# Design review: a minibinder against a YCII-related domain-containing protein

Target sequence: MDARQQLYLAVFVGSKDSAPMKAWLALSEDERRARERDGMAAWHAWVDRHREAIVELGGPLGKTKRIDTRGVADTANALGAFTIVRAASHDAAAALFEGHPHFTLFPGEAVEVMPILPVPGM

Starting binder sequence: MNEKEVKRAFLDLLIVIVRKYARKILEEQGGGEADEDDVALLAAYIIPFLFFYLMKKYRGDIRKVVREHGELLNQ

In silico complex, binder last:
């Protein structure tokens, strides 16, 4: 096995106030259902195509608590879901998500991909 | 049911399940009745992952999913 494969966190980014989300909410139920059907099919195909690269399918993310020196508060961010992949490079990891249904069929804004940096001794 | 009918029923069922699940999460976290726009937005994030969960759990047998959960389409 190629020991140079590295792990990357992919975050599916989107917010309630974004133009794609507003357009999504304005769709009729029939229109939204059609987009959901197409998006599910495309996402399924994406996972099948990249099955060996996907380390953790991940999942949707709920509400956010922020903890800092002032205590605990409710907050919002643009982090909607995540997946963990392996790839030979950062560019290769990013390429996996080109044209992803998150932002082409579902009302997501983008996918942001960053390396999970190794900790010495692990 | 033929393949088209099973696939359509499965997709409709996913939408029903996702909406119920999203509403439940928001009401548990928010302590009150969920905003339907918030339900729709959360559902959009859940759909792809629920699809994979069900495909894995039922080993791709969508007829079984429809058979076991199909009553939800009548509500």
């Amino acid at each position: 096995m190629d020991a140079r494969q590295q792990l990357y966190l992919a975050v599916f980014v989107g917010s309630k106030d974004s133009a794609p989300m507003k357009a999504w909410l304005a769709l009729s139920e029939d229109e939204r259902r059609a987009r959901e059907r197409d998006g599910m099919a495309a996402w399924h195909a994406w996972v099948d195509r990249h099955r060996e690269a996907i380390v953790e399918l991940g999942g949707p993310l709920g509400k956010t608590k922020r903890i800092d020196t002032r205590g605990v508060a409710d907050t919002a961010n643009a982090l909607g879901a995540f997946t963990i992949v392996r790839a030979a490079s950062h560019d290769a990891a990013a390429a996996l998500f080109e044209g992803h249904p998150h932002f082409t069929l579902f009302p997501g804004e983008a996918v942001e991909v960053m390396p999970i940096l190794p900790v010495p001794g692990m | 049911m033929n393949e088209k009918e099973v696939k359509r029923a499965f997709l409709d069922l996913l939408i029903v399940i996702v909406r119920k699940y999203a509403r439940k999460i928001l009401e548990e976290q928010g302590g009150g009745e969920a905003d339907e726009d918030d339900v729709a937005l959360l559902a959009a994030y859940i759909i792809p992952f629920l699809f994979f969960y069900l495909m894995k759990k039922y080993r791709g047998d969508i007829r079984k999913v429809v058979r076991e959960h199909g009553e939800l389409l009548n509500q």

The site on the YCII-related protein combined a helical surface, including W24, R32, R33, R37, M40, W43 and H44, with strands and loops around F12, K16, P60, G80 and F106. The 75-residue binder faced it with its first two helices. Every structure and outcome here came from computer prediction, and none from an experiment.

Each mutant was made from, and compared with, the baseline, meaning the best design up to that point.

## 1. A40→M + F49→L

A40→M + F49→L ranked lower than the starting design, which remained the baseline. Before the change, binder A40 in helix 2 only grazed target W24 and L25, while binder F49 lay against target W43, A81 and the loop from L57 to P60. The mutant could not be placed reliably, so its contacts were unknown. Losing the well-surrounded aromatic ring was a plausible cause, but neither mutation was tested alone.

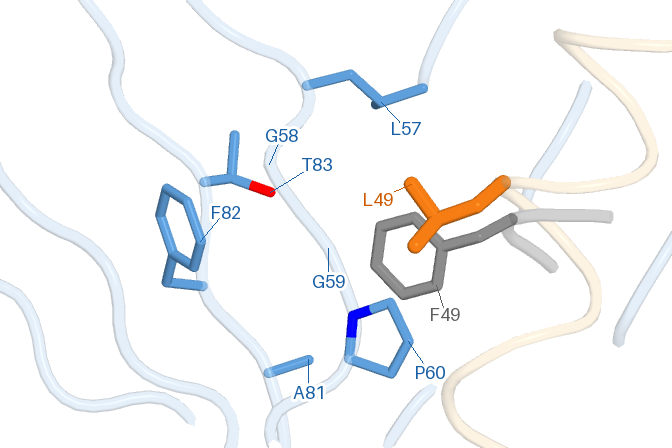
F49→L beside target L57 to P60 and A81, with the old side chain in gray, the new one in orange and target residues in blue. Each close-up shows one of several predicted models, with close polar atoms joined by dashes; the text follows the consensus of the predictions, so the two can differ.

## 2. P48→N

P48→N was probably a predicted loss and was not kept. Proline and asparagine at this helix 2 position both touched target W43 and F106, so the contacts offered no clear explanation. A polar amide may have suited those aromatic neighbours less well than the nonpolar proline ring.

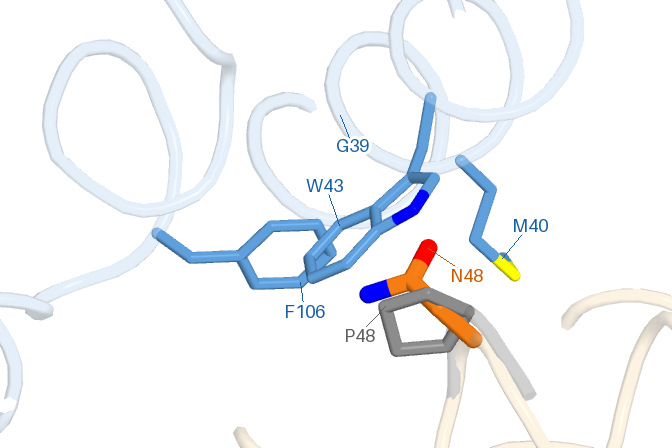
P48→N with target M40, W43 and F106.

## 3. A40→E + Y45→F

A40→E + Y45→F was predicted to bind far more tightly and became the baseline. Where alanine had hardly reached the target, binder E40 made a hydrogen bond to target W24 and a salt bridge with R32, despite the like charge of target E36 nearby.

Binder Y45 had hydrogen-bonded to the backbone of target G14. Phenylalanine gave up that bond and the contact with target M21, lying against F12 and G14 while retaining G80 and H102. Binder D35 also gained a salt bridge with target K16. The new polar bonds, the fit of the ring, or both could have produced the gain.

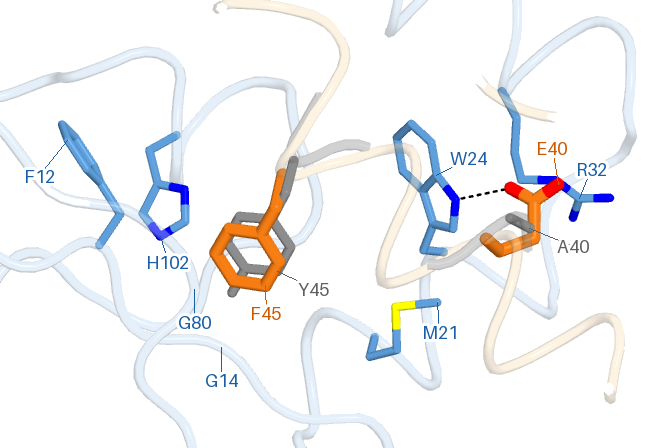
Y45→F and A40→E with target F12, G14, W24, R32, G80 and H102.

## 4. I46→Y

Predicted binding was weaker with I46→Y, and the baseline kept its isoleucine. Both side chains reached from helix 2 to target P60, so the larger ring found no new partner. Elsewhere, binder E40 lost its hydrogen bond to target W24, and binder R19 came near the like charge of target R32. The extra bulk may have shifted how the binder sat.

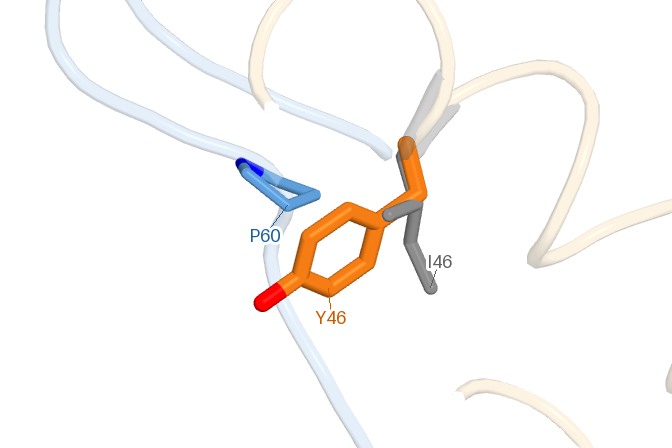
I46→Y next to target P60.

## 5. F51→Y

F51→Y ranked higher and was carried forward. The ring, in helix 2, still rested against target M40 and H44, and the added hydroxyl formed a hydrogen bond to that histidine. This bond was the likely source of the gain, since it came without sacrificing the existing packing.

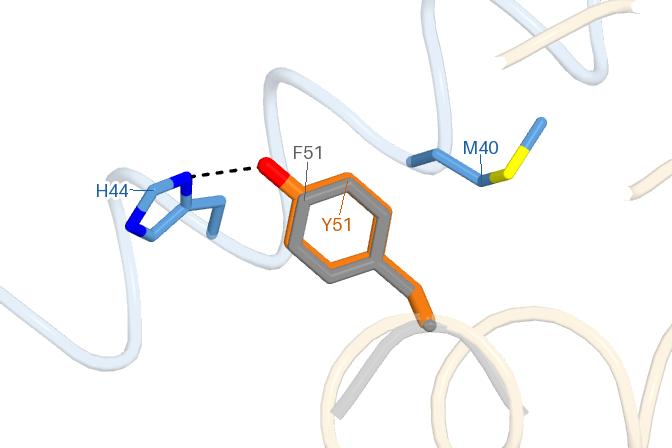
F51→Y with target M40 and H44.

## 6. I15→Y + I47→M

I15→Y + I47→M left predicted binding about the same, and neither mutation was adopted. In helix 1, binder position 15 traded target M40 for E29 while still touching R33 and E36. In helix 2, position 47 added target E36 to its contacts with M40 and F106. Target R33 gained a salt bridge with binder D12 and lost one with binder E40. These exchanges may have cancelled out, or each may have mattered little.

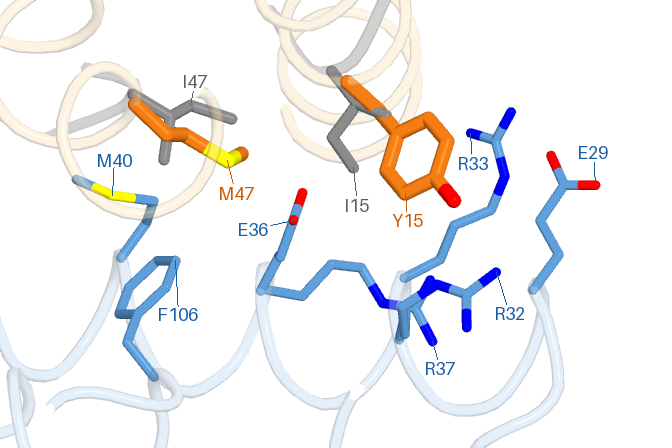
I15→Y and I47→M among target E29, R33, E36, M40 and F106.

## 7. E40→Y

E40→Y was a large predicted loss, so the glutamate stayed. In the baseline, binder E40 had formed salt bridges with target R32 and R33 and a hydrogen bond to W24. Tyrosine leaned on target L25 and R32 but made none of those bonds, and the bridge from binder D35 to target K16 also disappeared. This arginine-rich patch appeared to favor a carboxylate over a bulky neutral ring.

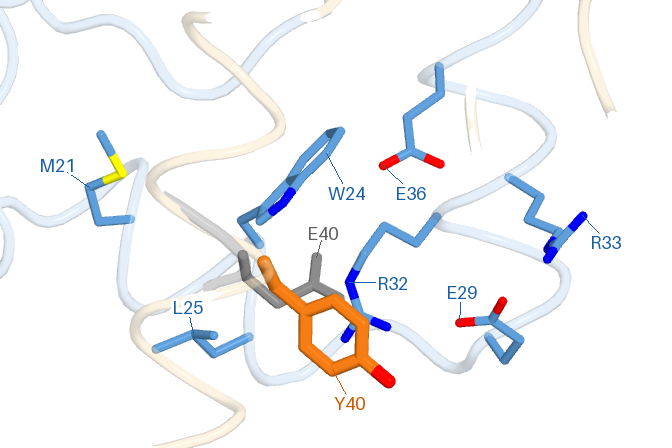
E40→Y with target W24, L25, R32, R33 and E36.

## 8. L11→T

The L11→T mutant was predicted to bind more weakly and was set aside. Threonine at this helix 1 position touched target R37 and M40, just as leucine had, so a change of partners did not explain the result. A shorter, more polar side chain may have covered them less well, and threonine is also less favorable in a helix.

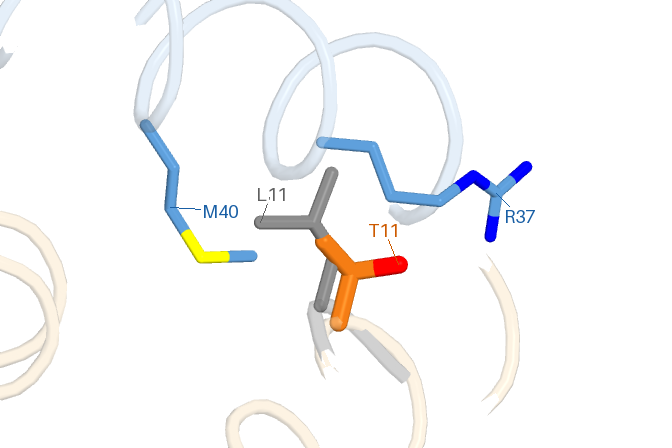
L11→T beside target R37 and M40.

## 9. L41→S

L41→S made the design much less likely to bind, by the model, and was dropped. From helix 2, leucine had spanned target S15, K16 and M21, whereas serine reached only M21. The binder also lost the D35 bridge to target K16, the E40 bond to target W24 and the F45 contact with target F12. The leucine's nonpolar bulk seemed to steady the interactions around it.

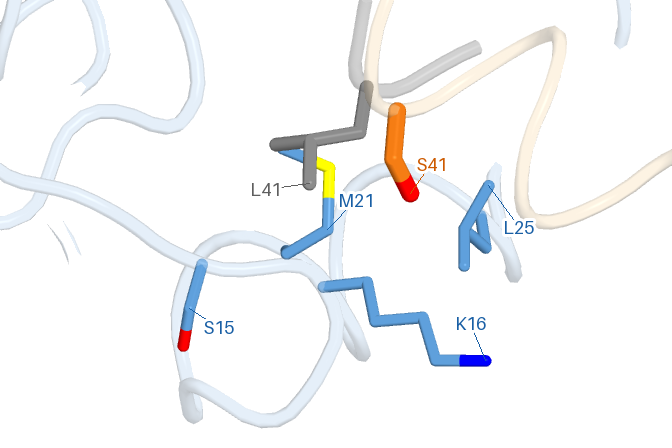
L41→S with target S15, K16, M21 and L25.

## 10. I15→V + F52→R

I15→V + F52→R ranked lower, leaving the baseline unchanged. Valine at binder position 15 no longer reached target M40. In helix 2, binder F52 had nestled among target W43, H44, V47 and L57. Arginine lost W43 and L57 but gained a hydrogen bond to target H44 and a salt bridge with D48, while binder Y51 lost its own bond to that histidine. The new polar contacts may not have repaid the lost packing, though the two mutations' effects could not be separated.

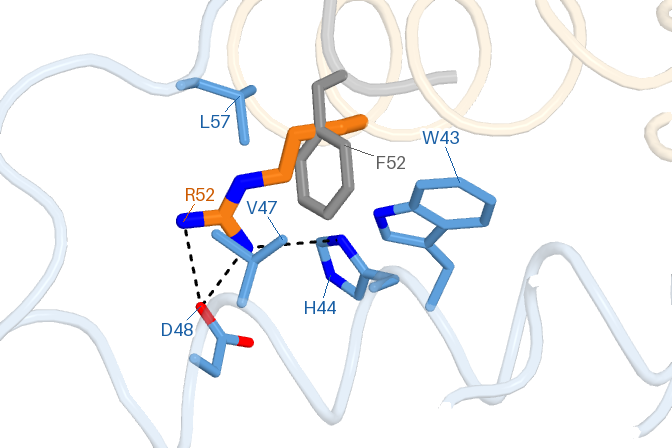
F52→R among target W43, H44, V47, D48 and L57.

## 11. L26→F

With L26→F, predicted binding was far weaker, and the leucine was retained. Binder L26 in helix 1 had made no consistent contact with the target, and phenylalanine merely brushed target K63. Binder D38 lost its packing against target K16, but that hardly explained so large an effect. The ring might have disturbed the binder's own fold.

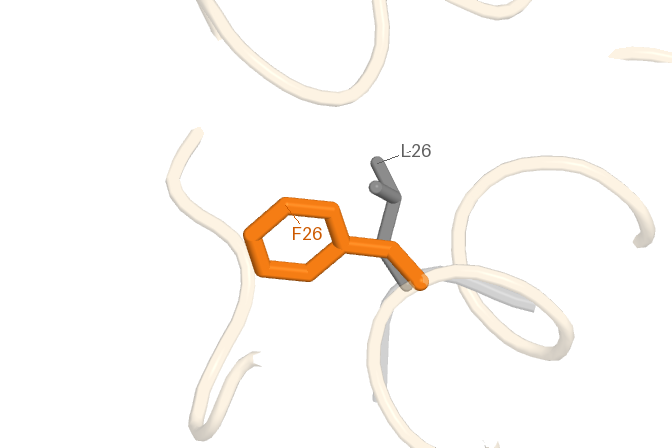
L26→F on the binder, with no target residue near enough to be drawn.

## 12. D12→Y + F45→V

D12→Y + F45→V ranked far lower and was not taken forward. Binder D12 in helix 1 had formed a salt bridge with target R37, whereas tyrosine found no lasting partner. Binder F45 had touched target F12, G14, G80 and H102, of which valine kept only G80. A charge pair and broad aromatic packing went together, so this mutant alone could not show which mattered more.

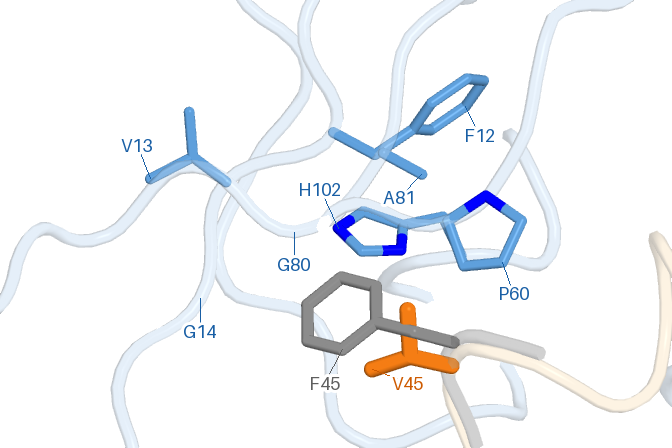
F45→V with target F12, G14, G80 and H102.

## 13. D12→Y

D12→Y alone was also a large predicted loss, and the baseline stood. The salt bridge with target R37 vanished again, as did the contact between binder R8 and that arginine. The aspartate may have helped the two positive side chains sit close together. Because this mutation sufficed for a large drop, the cost of F45→V in the previous mutant remained unknown.

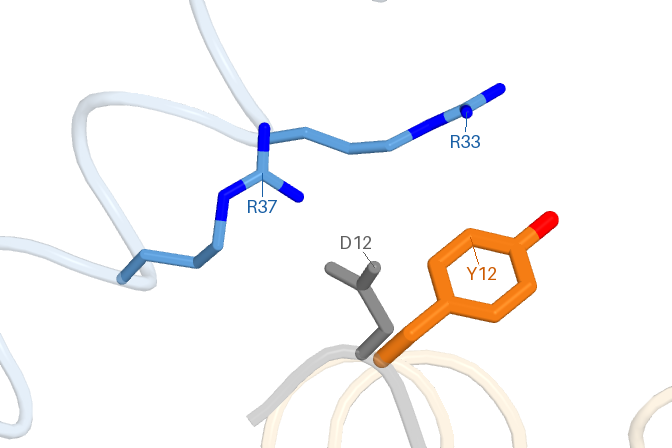
D12→Y near target R33 and R37.

## 14. A44→V

A44→V was less likely to bind, by the model, and was discarded. Alanine in helix 2 had touched target P107, and valine added W24 and F106. However, binder E40 lost its hydrogen bond to target W24, and binder P48 lost contact with target F106. The branched side chain may have crowded its neighbours away from those same partners.

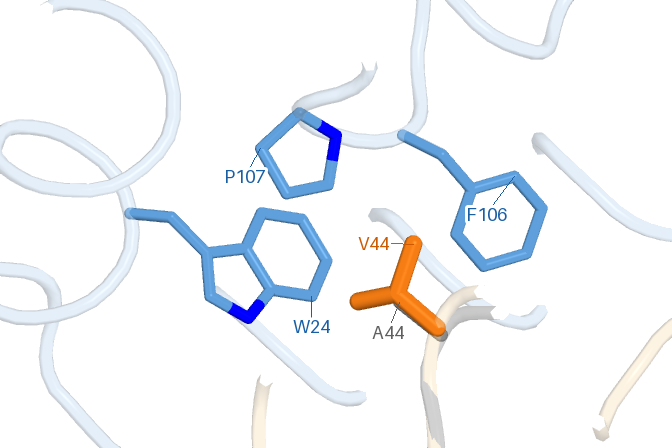
A44→V with target W24, F106 and P107.

## 15. L11→Q + E40→T

L11→Q + E40→T was predicted to bind more weakly, and neither mutation was kept. Glutamine preserved the leucine's contacts with target R37 and M40. Threonine touched target L25 and R32 but lacked the glutamate's salt bridges and its hydrogen bond to target W24. The result agreed with the earlier losses at both binder positions, without showing each mutation's share.

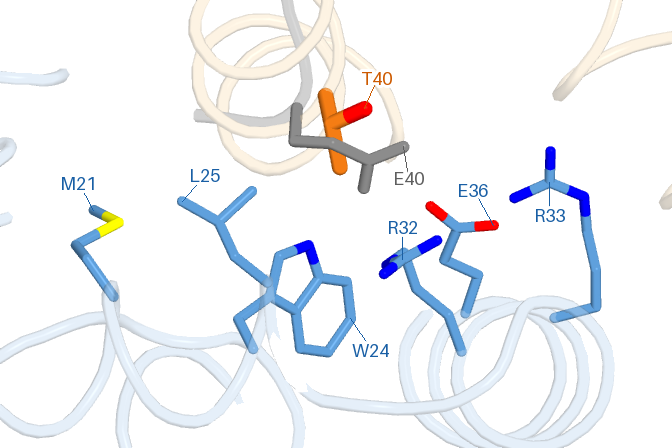
E40→T with target W24, L25, R32 and R33.

## 16. L14→V

L14→V gave a predicted gain and joined the baseline. Both side chains touched target M40 from helix 1, and the differences lay nearby. Binder I47 gained contact with target E36, while binder R19 lost its salt bridge to that glutamate and replaced binder I15 against target R33. The smaller residue may have let the helix settle differently, but the contacts gave no clear reason for the gain.

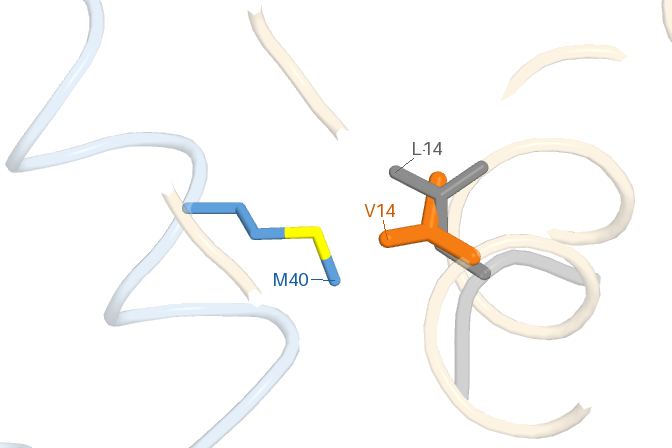
L14→V beside target M40.

## 17. A44→Q

A44→Q ranked about level with the baseline, so alanine remained. Glutamine kept the contact with target P107 and added a hydrogen bond to the backbone of target G108, perhaps offset by the cost of taking the amide out of water. Unlike valine, it preserved the bond from binder E40 to target W24. This suggested that branching near the backbone mattered more here than size.

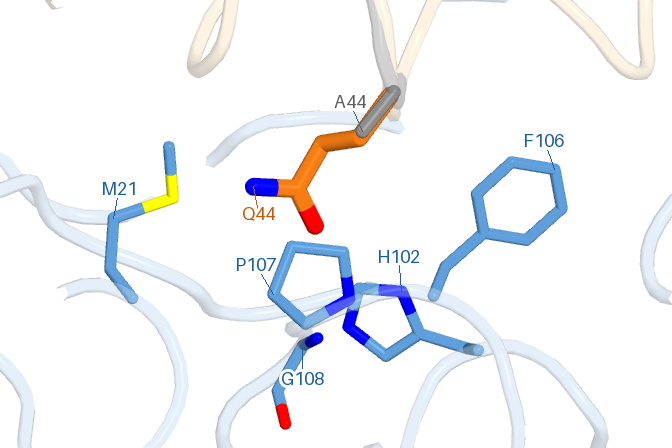
A44→Q with target F106, P107 and G108.

## The best design and what the target favored

Final binder sequence: MNEKEVKRAFLDLVIVIVRKYARKILEEQGGGEADEDDVELLAAFIIPFLYFYLMKKYRGDIRKVVREHGELLNQ

The best design was mutant 16, which carried L14→V + A40→E + Y45→F + F51→Y. It was predicted to bind far more tightly than the start, and its interface was modelled with confidence.

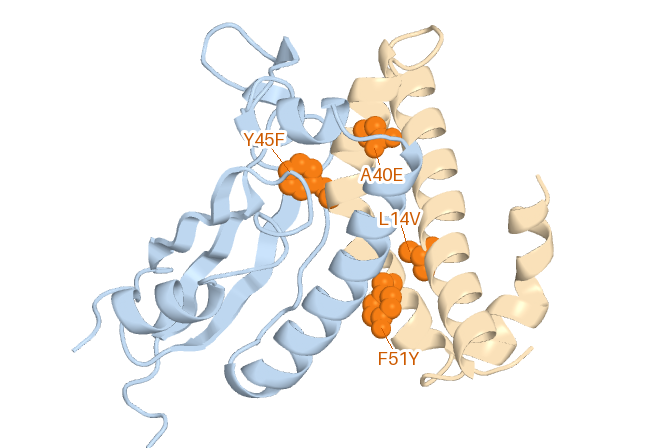
The final complex, with the target in pale blue, the binder in pale orange and the side chains that differ from the start as orange spheres.

The predictions favored a largely nonpolar face on binder helix 2. L41 lay against target S15, K16 and M21, F45 against target F12, G80 and H102, and P48, F49 and F52 around target W43. Support for leucine at 41 was direct and for proline at 48 tentative, while the three phenylalanines were tested only in double mutants. At binder position 51, tyrosine was preferred, apparently for its hydrogen bond to target H44.

They also favored acidic residues opposite the target's arginines: binder E40 facing target R32, R33 and W24, and binder D12 facing target R37. Near target M40, helix 1 did best with leucine at 11 and valine at 14.

The binder changes to avoid, by the model, were removing either acid, putting small polar residues at 11 or 41, adding aromatic bulk at 26 or 46, and placing a β-branched residue such as valine at 44. Added contacts did not reliably strengthen predicted binding, particularly when existing ones were lost in exchange.